The target is a RapZ C-terminal domain-containing protein from Corynebacterium.

Target sequence: MITIISIGKKYDQPQPCDIHLDATEWPTPPPGHRKADGRHPAIQTSVLTRNPIIFEHLLLTAQFAQRLAQEQDQVTVVIECSEGIHRSVAGAEALLAYVTELGEEATVFHRDLGRRSA

Starting binder sequence: QELEIVRELERVGRRLVREVQGGDEDAREAIREMTEVMERRYGVKLTDEDIERAKDAARRYRDFPPEVRYDLGLKHFVIVLLAAIQRARRRRRQ

Backbone model:
Amino acid sequence: MITIISIGKKYDQPQPCDIHLDATEWPTPPPGHRKADGRHPAIQTSVLTRNPIIFEHLLLTAQFAQRLAQEQDQVTVVIECSEGIHRSVAGAEALLAYVTELGEEATVFHRDLGRRSA
Amino acid sequence: QELEIVRELERVGRRLVREVQGGDEDAREAIREMTEVMERRYGVKLTDEDIERAKDAARRYRDFPPEVRYDLGLKHFVIVLLAAIQRARRRRRQ
């Protein structure tokens, strides 16, 4: 089982994990989509299509998570950006799709997505 | 080397992704070309399930803006074919 967790540096420390991605320097959301979150097509586009290195990094991460899942029952991946709303959420959604396509059971949890609404 | 495979699989998927996103659910010539390259280059005989997963990768992004749906579908398609190669190699270990 692969568990993928998106977080924001603004809030709490990263939880313990097997794989950690720092998405703080990934392309920021386009103006006009700030109210959305990283599940929105425009934000996923900026994460996945602007810089081919980011796609390649996510692919290699998915393959490494798959490899670890052969060795242990639980694999935890944490993806982190500044606020935990846009870049890390978009990356986590992509990673979920990729590991699932590679044949692994996976889930995603967006830790900080709802924390501003309170 | 992994990056070279990714680029080749992108070339393989261009026609299929465009045709499926354009509404051609048959995409018969694109599928034939894809299956021939996969068999010749990687020794992989794609199953009906593999072919359907490849078409699903293209469909997943059809509601995305036109300027990006092709690129996102193609990236997902590459993952589908990488998975097919992995499965074929596992079967050969038997």
């Amino acid at each position: 089982m692969i568990t993928i967790i998106s977080i924001g540096k603004k809030y709490d420390q990263p939880q313990p994990c097997d794989i950690h991605l720092d998405a703080t320097e990934w392309p920021t959301p386009p103006p006009g989509h700030r109210k959305a979150d990283g599940r929105h097509p425009a934000i996923q586009t900026s994460v996945l299509t602007r810089n081919p290195i980011i796609f390649e990094h996510l692919l290699l991460t998915a393959q490494f998570a798959q490899r670890l899942a052969q060795e242990q029952d639980q694999v935890t991946v944490v993806i982190e950006c500044s606020e935990g709303i846009h870049r890390s959420v978009a990356g986590a959604e992509a990673l979920l799709a990729y590991v699932t396509e590679l044949g692994e059971e996976a889930t995603v949890f967006h830790r900080d997505l709802g924390r501003r609404s309170a | 080397q992994e990056l070279e495979i990714v680029r080749e699989l992108e070339r393989v998927g261009r026609r299929l992704v465009r045709e499926v996103q354009g509404g051609d659910e048959d995409a018969r010539e694109a599928i034939r070309e894809m299956t021939e390259v996969m068999e010749r280059r990687y020794g992989v005989k794609l199953t009906d399930e593999d072919i359907e997963r490849a078409k699903d990768a293209a469909r997943r992004y059809r509601d995305f803006p036109p300027e990006v749906r092709y690129d996102l579908g193609l990236k997902h398609f590459v993952i589908v074919l990488l998975a097919a190669i992995q499965r074929a190699r596992r079967r050969r270990r038997q």

Every structure and every effect on binding described here comes from computation, not measurement.

## Mutant 1: positions 64 and 72

The binder gets tyrosine in place of Phe64, a loop residue against target Pro41, and methionine in place of Leu72, which meets target Leu48 and Thr49 from helix 4. Predicted binding is on par with the running best, so the starting design stays. Tyr64 adds a hydrogen bond to target Gln44 and Met72 shifts toward Gln44 and Thr45, but binder His76 loses target Glu101. Gains and losses may cancel.

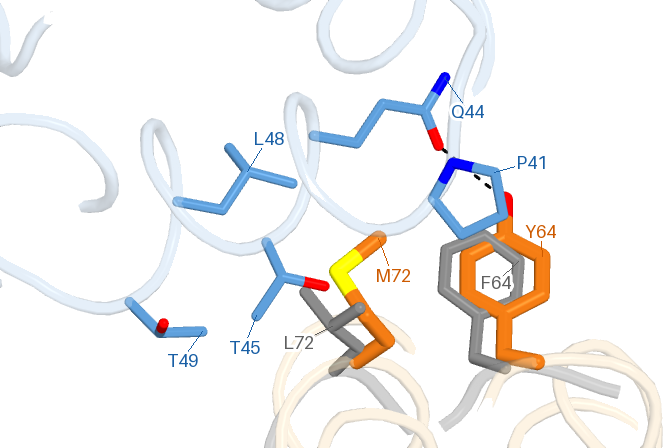
Methionine in place of Leu72 and tyrosine in place of Phe64 near target Pro41, Gln44 and Leu48, with old side chains gray, new ones orange and target residues blue. Each close-up shows one of several predicted models, with close polar atoms joined by dashes; some don't hold up in repeat predictions, and the text doesn't count them.

## Mutant 2: positions 53 and 76

Phenylalanine goes in place of both Arg53, which grazes target Glu101 from helix 3, and His76, which lies against that glutamate from helix 4. These changes are predicted to impair binding severely, and no reliable complex emerges. Two nonpolar rings probably make poor neighbors for a carboxylate.

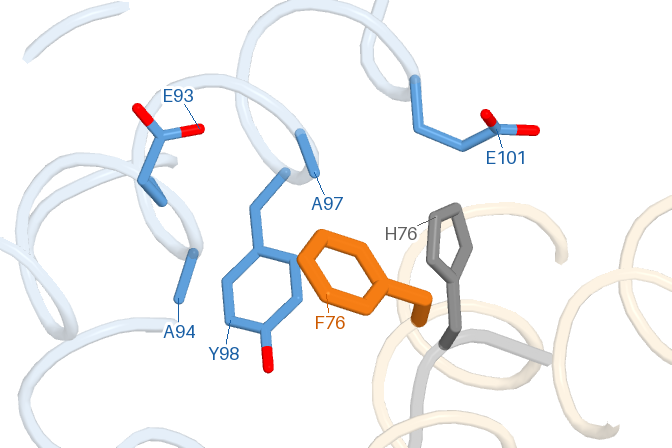
Phenylalanine in place of His76, overlaid on the earlier pose near target Ala97, Tyr98 and Glu101.

## Mutant 3: positions 2, 75 and 79

This mutant has leucine in place of Glu2, which hydrogen-bonds to target Gln63 from helix 1; isoleucine in place of Lys75, which touches target Phe55; and alanine in place of Ile79, nestled among target Phe55, Leu59, Tyr98, Glu101 and Leu102. What they do in the model is sharply reduce binding, leaving the placement uncertain. Alanine may underfill that largely hydrophobic patch.

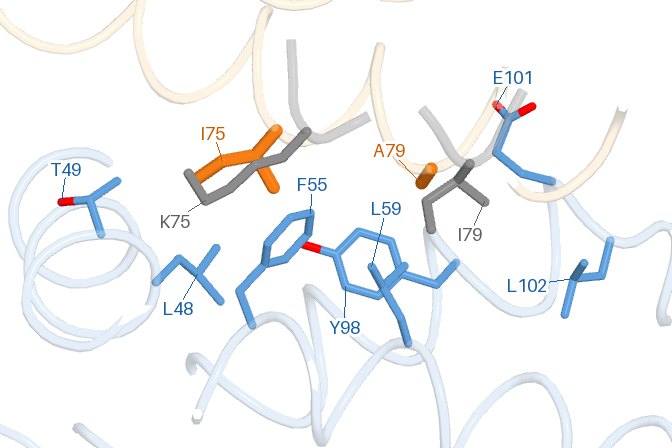
Alanine in place of Ile79 and isoleucine in place of Lys75, near target Phe55, Leu59 and Tyr98.

## Mutant 4: positions 75 and 79

Here glutamine stands in place of Lys75, beside target Phe55, and glycine in place of Ile79, in the same patch. Predicted binding heads steeply downward, with no dependable pose. Glycine offers no side chain to bury and tends to loosen helices, making it the likelier cause.

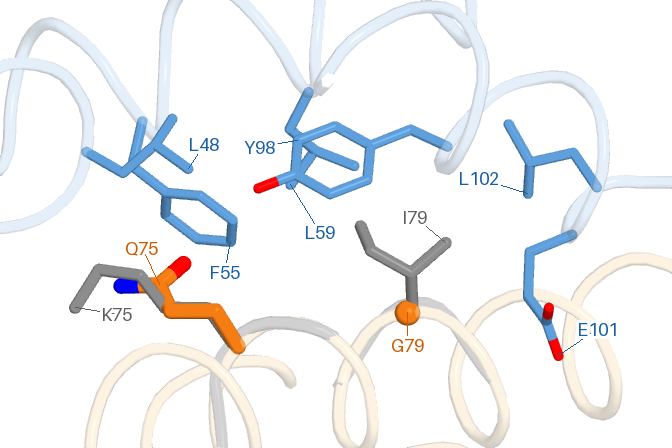
Glutamine in place of Lys75 and glycine in place of Ile79, overlaid on the earlier pose near target Phe55 and Tyr98.

## Mutant 5: positions 53 and 64

Leucine goes in place of Arg53, near target Glu101, and isoleucine in place of Phe64, on target Pro41. The computed verdict is strongly unfavorable, and the binder finds no convincing position. Losing a positive charge near the glutamate may matter, as in mutant 2.

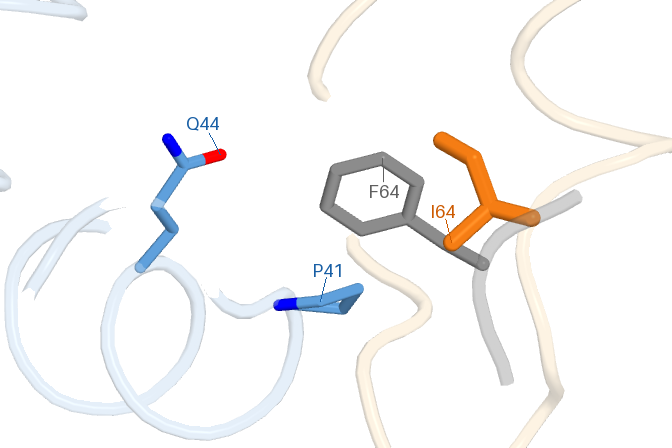
Isoleucine in place of Phe64, overlaid on the earlier pose near target Pro41 and Gln44.

## Mutant 6: positions 2 and 83

The changes are arginine in place of Glu2, the partner of target Gln63, and leucine in place of Ala83, which rests on target Leu102. This mutant is expected to bind far more weakly than the running best, and its docking is unresolved. Leucine may be too large for a spot where the helices approach closely.

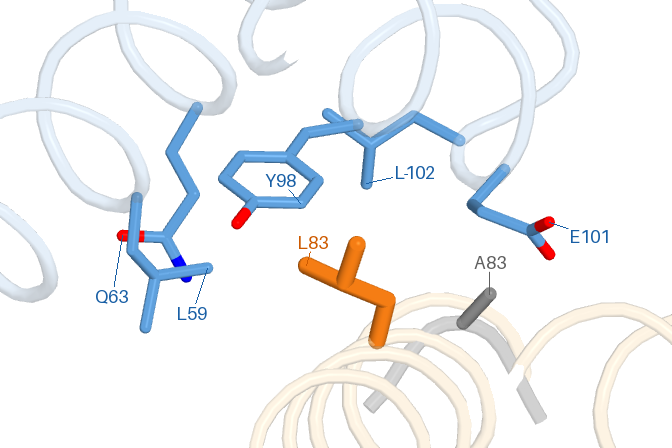
Leucine in place of Ala83, near target Tyr98, Glu101 and Leu102.

## Mutant 7: positions 3, 6 and 86

Isoleucine goes in place of Leu3, against target Glu56; threonine in place of Val6, which brushes target Phe55 and Leu59; and tyrosine in place of Gln86, hydrogen-bonded to target Gln66. Swapped in, they badly impair predicted binding and yield no trustworthy structure. Tyrosine may be unable to reproduce the glutamine's bond.

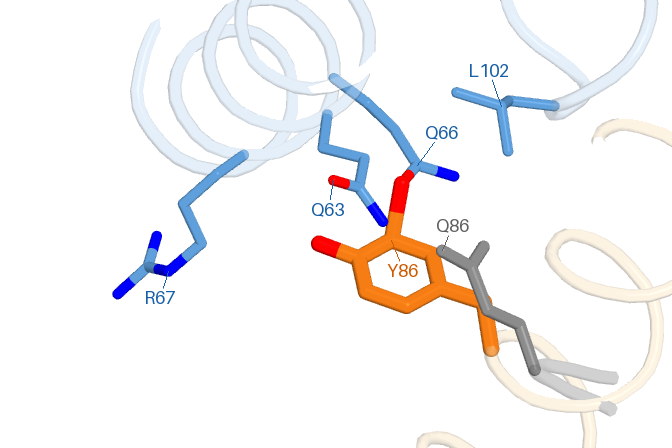
Tyrosine in place of Gln86, near target Gln63, Gln66 and Arg67.

## Mutant 8: positions 72 and 75

This mutant carries tryptophan in place of Leu72, on target Leu48 and Thr49, and arginine in place of Lys75, on target Phe55. The pair reduces modelled binding. Yet Trp72 spreads over the target helix and hydrogen-bonds to its Thr45, while Arg75 bonds to the backbone of target Leu48 and Thr49. These added contacts do not explain the decline.

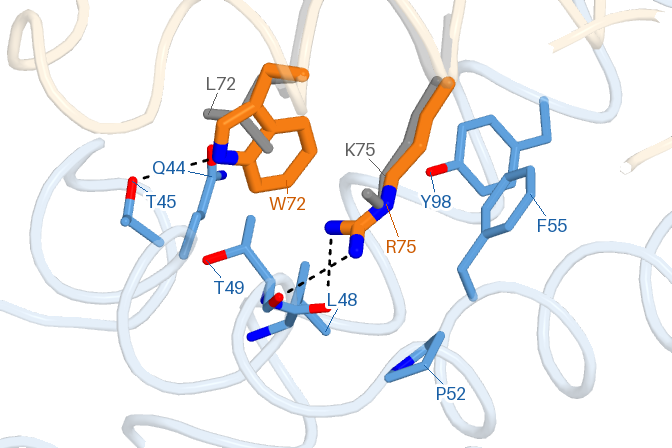
Tryptophan in place of Leu72 and arginine in place of Lys75, near target Thr45, Leu48, Thr49 and Phe55.

## Mutant 9: positions 60, 68 and 80

Glutamine goes in place of Arg60, which skims target Ala97; proline in place of Val68, on target Thr45; and isoleucine in place of Val80, on target Glu101. The predicted direction is sharply downward, without a settled complex. Proline could disturb the start of helix 4, though its effect is not isolated.

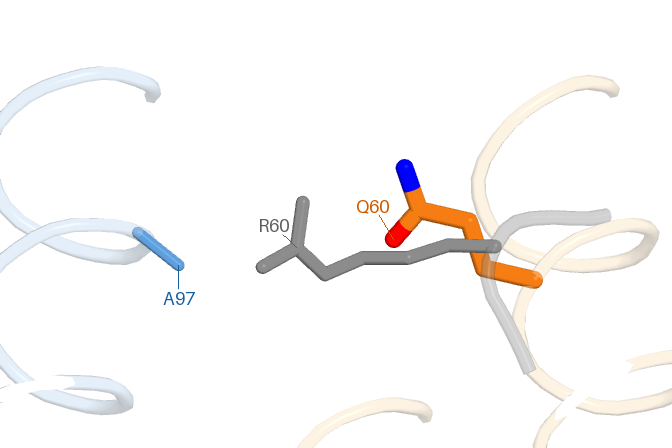
Glutamine in place of Arg60, overlaid on the earlier pose near target Ala97.

## Mutant 10: positions 3, 68 and 86

Now aspartate stands in place of Leu3, leucine in place of Val68 and serine in place of Gln86, residues that meet target Glu56, Thr45 and Gln66, respectively. The modelled verdict is very unfavorable, and the pose is unreliable. Aspartate probably repels the target glutamate, and serine may fall short of the target glutamine.

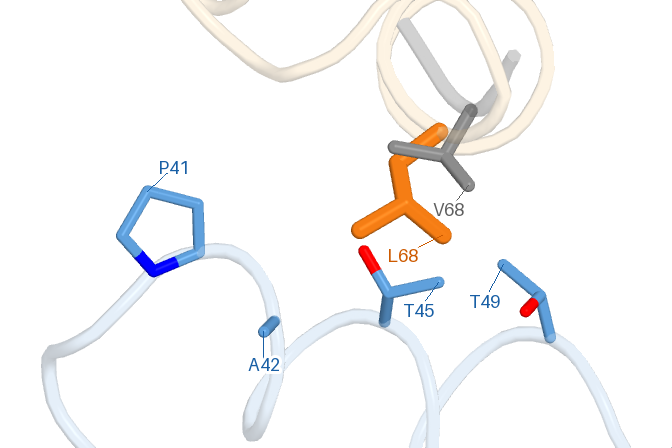
Leucine in place of Val68, overlaid on the earlier pose near target Pro41, Ala42 and Thr45.

## Mutant 11: positions 6, 83 and 86

Methionine goes in place of both Val6, near target Phe55 and Leu59, and Gln86, bonded to target Gln66, with leucine in place of Ala83, on target Leu102. Much weaker binding is expected, and no credible arrangement appears. Sharing Leu83 with mutant 6 strengthens the suspicion of crowding, though methionine also gives up the glutamine's amide.

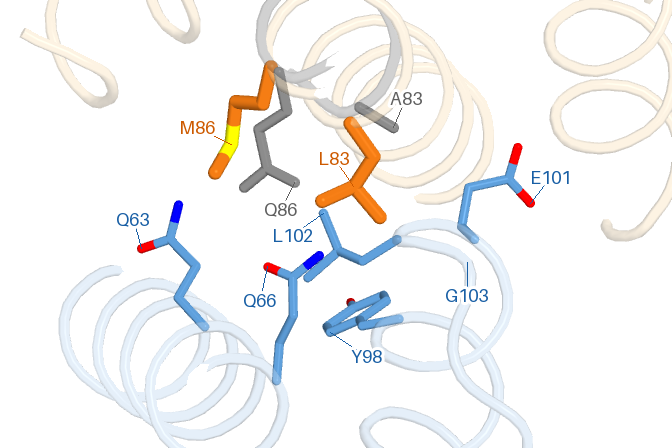
Leucine in place of Ala83 and methionine in place of Gln86, overlaid on the earlier pose near target Gln66 and Leu102.

## Mutant 12: positions 3, 75 and 79

The binder takes phenylalanine in place of Leu3, on target Glu56; glutamine in place of Lys75, on target Phe55; and valine in place of Ile79, in the hydrophobic patch. Together they boost predicted binding, and this becomes the running best. Phe3 also reaches target Leu60, Gln75 hydrogen-bonds to the backbone of target Leu48, and binder Val78 joins in on Phe55. Val79 keeps the patch except for target Leu59, apparently supplying bulk that glycine lacks in mutant 4.

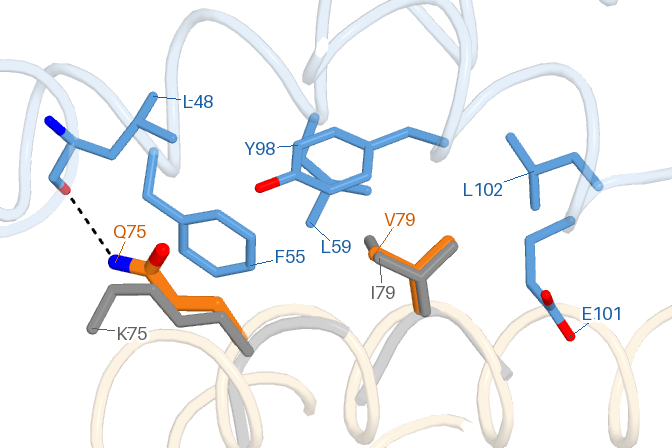
Valine in place of Ile79 and glutamine in place of Lys75, near target Leu48, Phe55 and Tyr98.

## Mutant 13: positions 53, 82 and 86

Lysine goes in place of Arg53, near target Glu101; arginine in place of Leu82, on target Leu59; and asparagine in place of Gln86, bonded to target Gln66. Their computed effect is to reduce binding. Lys53 still only grazes the glutamate, Arg82 leaves Leu59 to bond with target Gln63, and the shorter Asn86 loses its hydrogen bond. The new bond may not repay both losses.

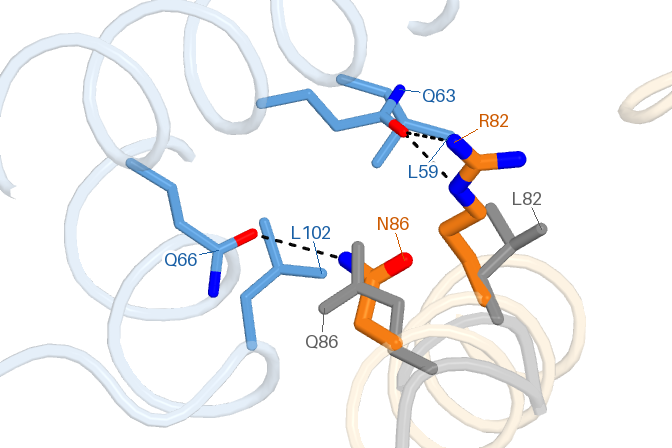
Arginine in place of Leu82 and asparagine in place of Gln86, near target Leu59, Gln63 and Gln66.

## Mutant 14: positions 16, 64 and 75

Phenylalanine goes in place of Leu16, in helix 1 without lasting target contact. Leucine goes in place of both Phe64, on target Pro41 and Gln44, and Gln75, which meets target Leu48 and Phe55. Predicted binding moves upward, and all three are carried forward. Phe16 stays off the interface, Leu64 keeps Pro41, and binder Leu72 shifts toward Pro41 and Gln44. Leu75 trades the backbone bond for nonpolar contact with Leu48, which may compensate.

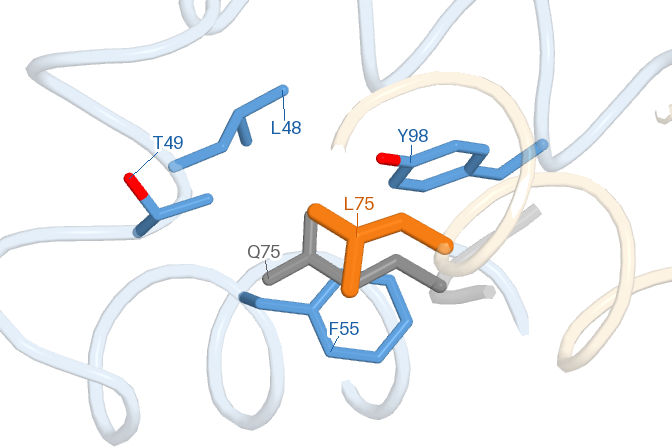
Leucine in place of Gln75, near target Leu48, Thr49 and Phe55.

## Mutant 15: positions 2 and 3

This mutant has leucine in place of Glu2, bonded to target Gln63, and histidine in place of Phe3, on target Glu56 and Leu60. The computed verdict is favorable, making it the running best. Leu2 takes over Leu60 while His3 hydrogen-bonds to Glu56, plausibly giving each a better chemical match. Elsewhere, binder Val79 reaches target Leu59 and binder Arg90 bonds to target Gln66.

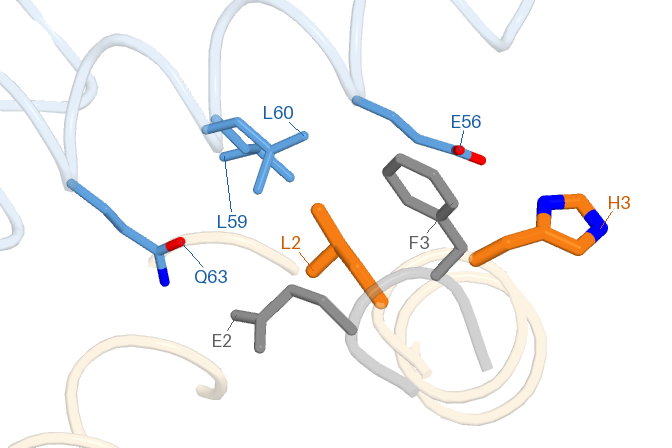
Histidine in place of Phe3 and leucine in place of Glu2, near target Glu56, Leu60 and Gln63.

## Mutant 16: positions 3, 72 and 90

Asparagine goes in place of His3, bonded to target Glu56. Glutamine goes in place of both Leu72, on target Pro41, Gln44 and Thr45, and Arg90, bonded to target Gln66. Binding is expected to be weaker than for the running best. Gln72 hydrogen-bonds to Gln44 and Thr45, but Asn3 and Gln90 lose their bonds, perhaps for lack of reach.

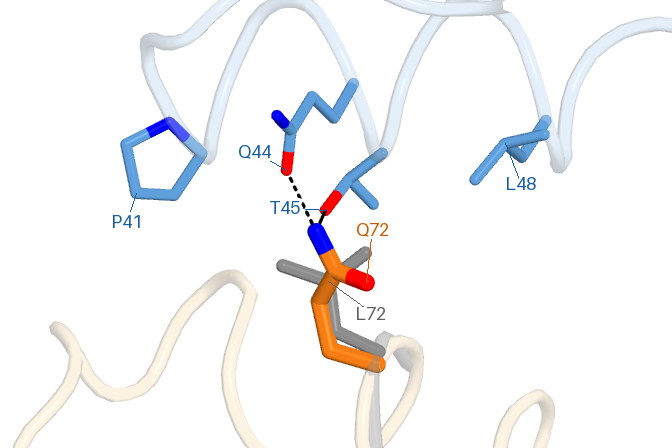
Glutamine in place of Leu72, near target Pro41, Gln44 and Thr45.

## Mutant 17: positions 64 and 75

The changes are glutamate in place of Leu64, on target Pro41, and glutamine in place of Leu75, on target Leu48 and Phe55. Swapped in, they boost modelled binding and are kept. Gln75 restores the backbone bond, Glu64 stays on Pro41 and binder Tyr61 joins it, although binder His76 loses target Glu101. Since mutant 14 improves with the opposite change at 75, the benefit may depend on its partners.

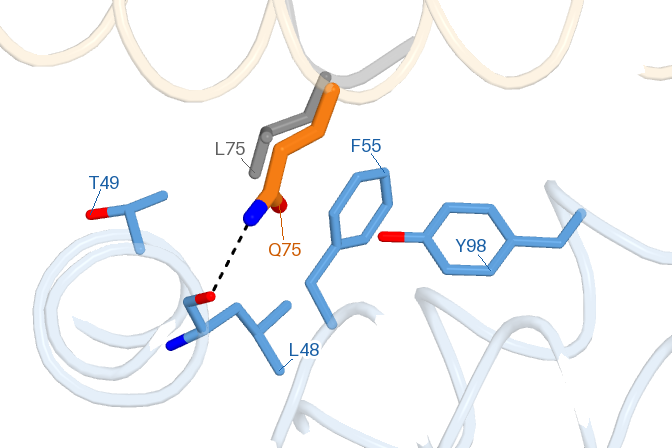
Glutamine in place of Leu75, near target Leu48, Phe55 and Tyr98.

## Mutant 18: positions 2 and 75

Arginine goes in place of Leu2, on target Leu60, and isoleucine in place of Gln75, which meets target Leu48 and Phe55. They greatly reduce predicted binding, so the running best stands. Arg2 remains on Leu60, and Ile75 touches target Leu48, Thr49 and Phe55 without the backbone bond. Leucine does well without that bond, so isoleucine's branching near the backbone, or a charge beside Leu60, is a likelier explanation.

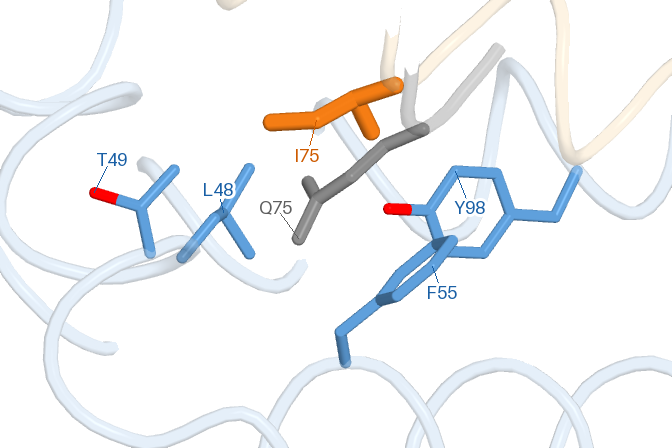
Isoleucine in place of Gln75, near target Leu48, Thr49 and Phe55.

## The overall best and what the target wants

Mutant 17 is the best design, predicted to bind far better than the start, with a confidently modelled interface. It carries Leu2, His3, Phe16, Glu64, Gln75 and Val79.

Final binder sequence: QLHEIVRELERVGRRFVREVQGGDEDAREAIREMTEVMERRYGVKLTDEDIERAKDAARRYRDEPPEVRYDLGLQHFVVVLLAAIQRARRRRRQ

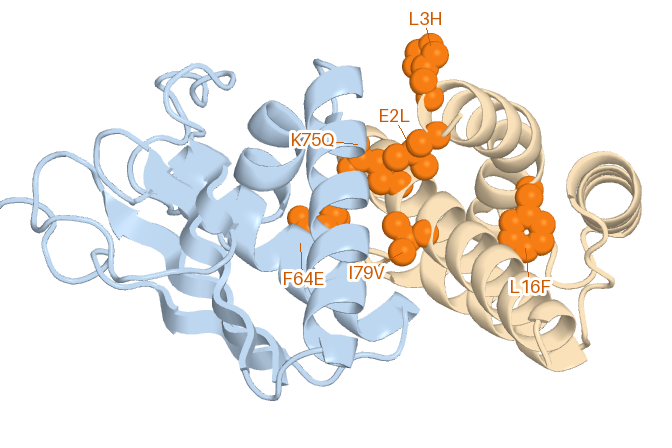
The final complex, with the target pale blue, the binder pale orange and side chains that differ from the start as orange spheres.

The predictions favor an interface carried by binder helix 4. Its valines at 78 and 79, Leu82 and the small Ala83 cover the target's hydrophobic patch of Phe55, Leu59, Tyr98 and Leu102, while Val68 and Leu72 lie on target Pro41 and Thr45. Position 75 suits glutamine, which bonds to the backbone of target Leu48, or leucine. Position 64 accepts varied side chains against Pro41.

Around this core, the predictions favor matched partners: binder Leu2 on target Leu60, His3 on target Glu56, Gln86 on target Gln66, and salt bridges from binder Arg53 to target Glu101 and from binder Asp71 to target Arg50.

Because every change comes with others, the cautions are tentative. The predictions argue against alanine or glycine at 79, leucine at 83, isoleucine at 75, proline at 68, arginine at 2, aspartate at 3, nonpolar residues at 53, and giving up glutamine at 86.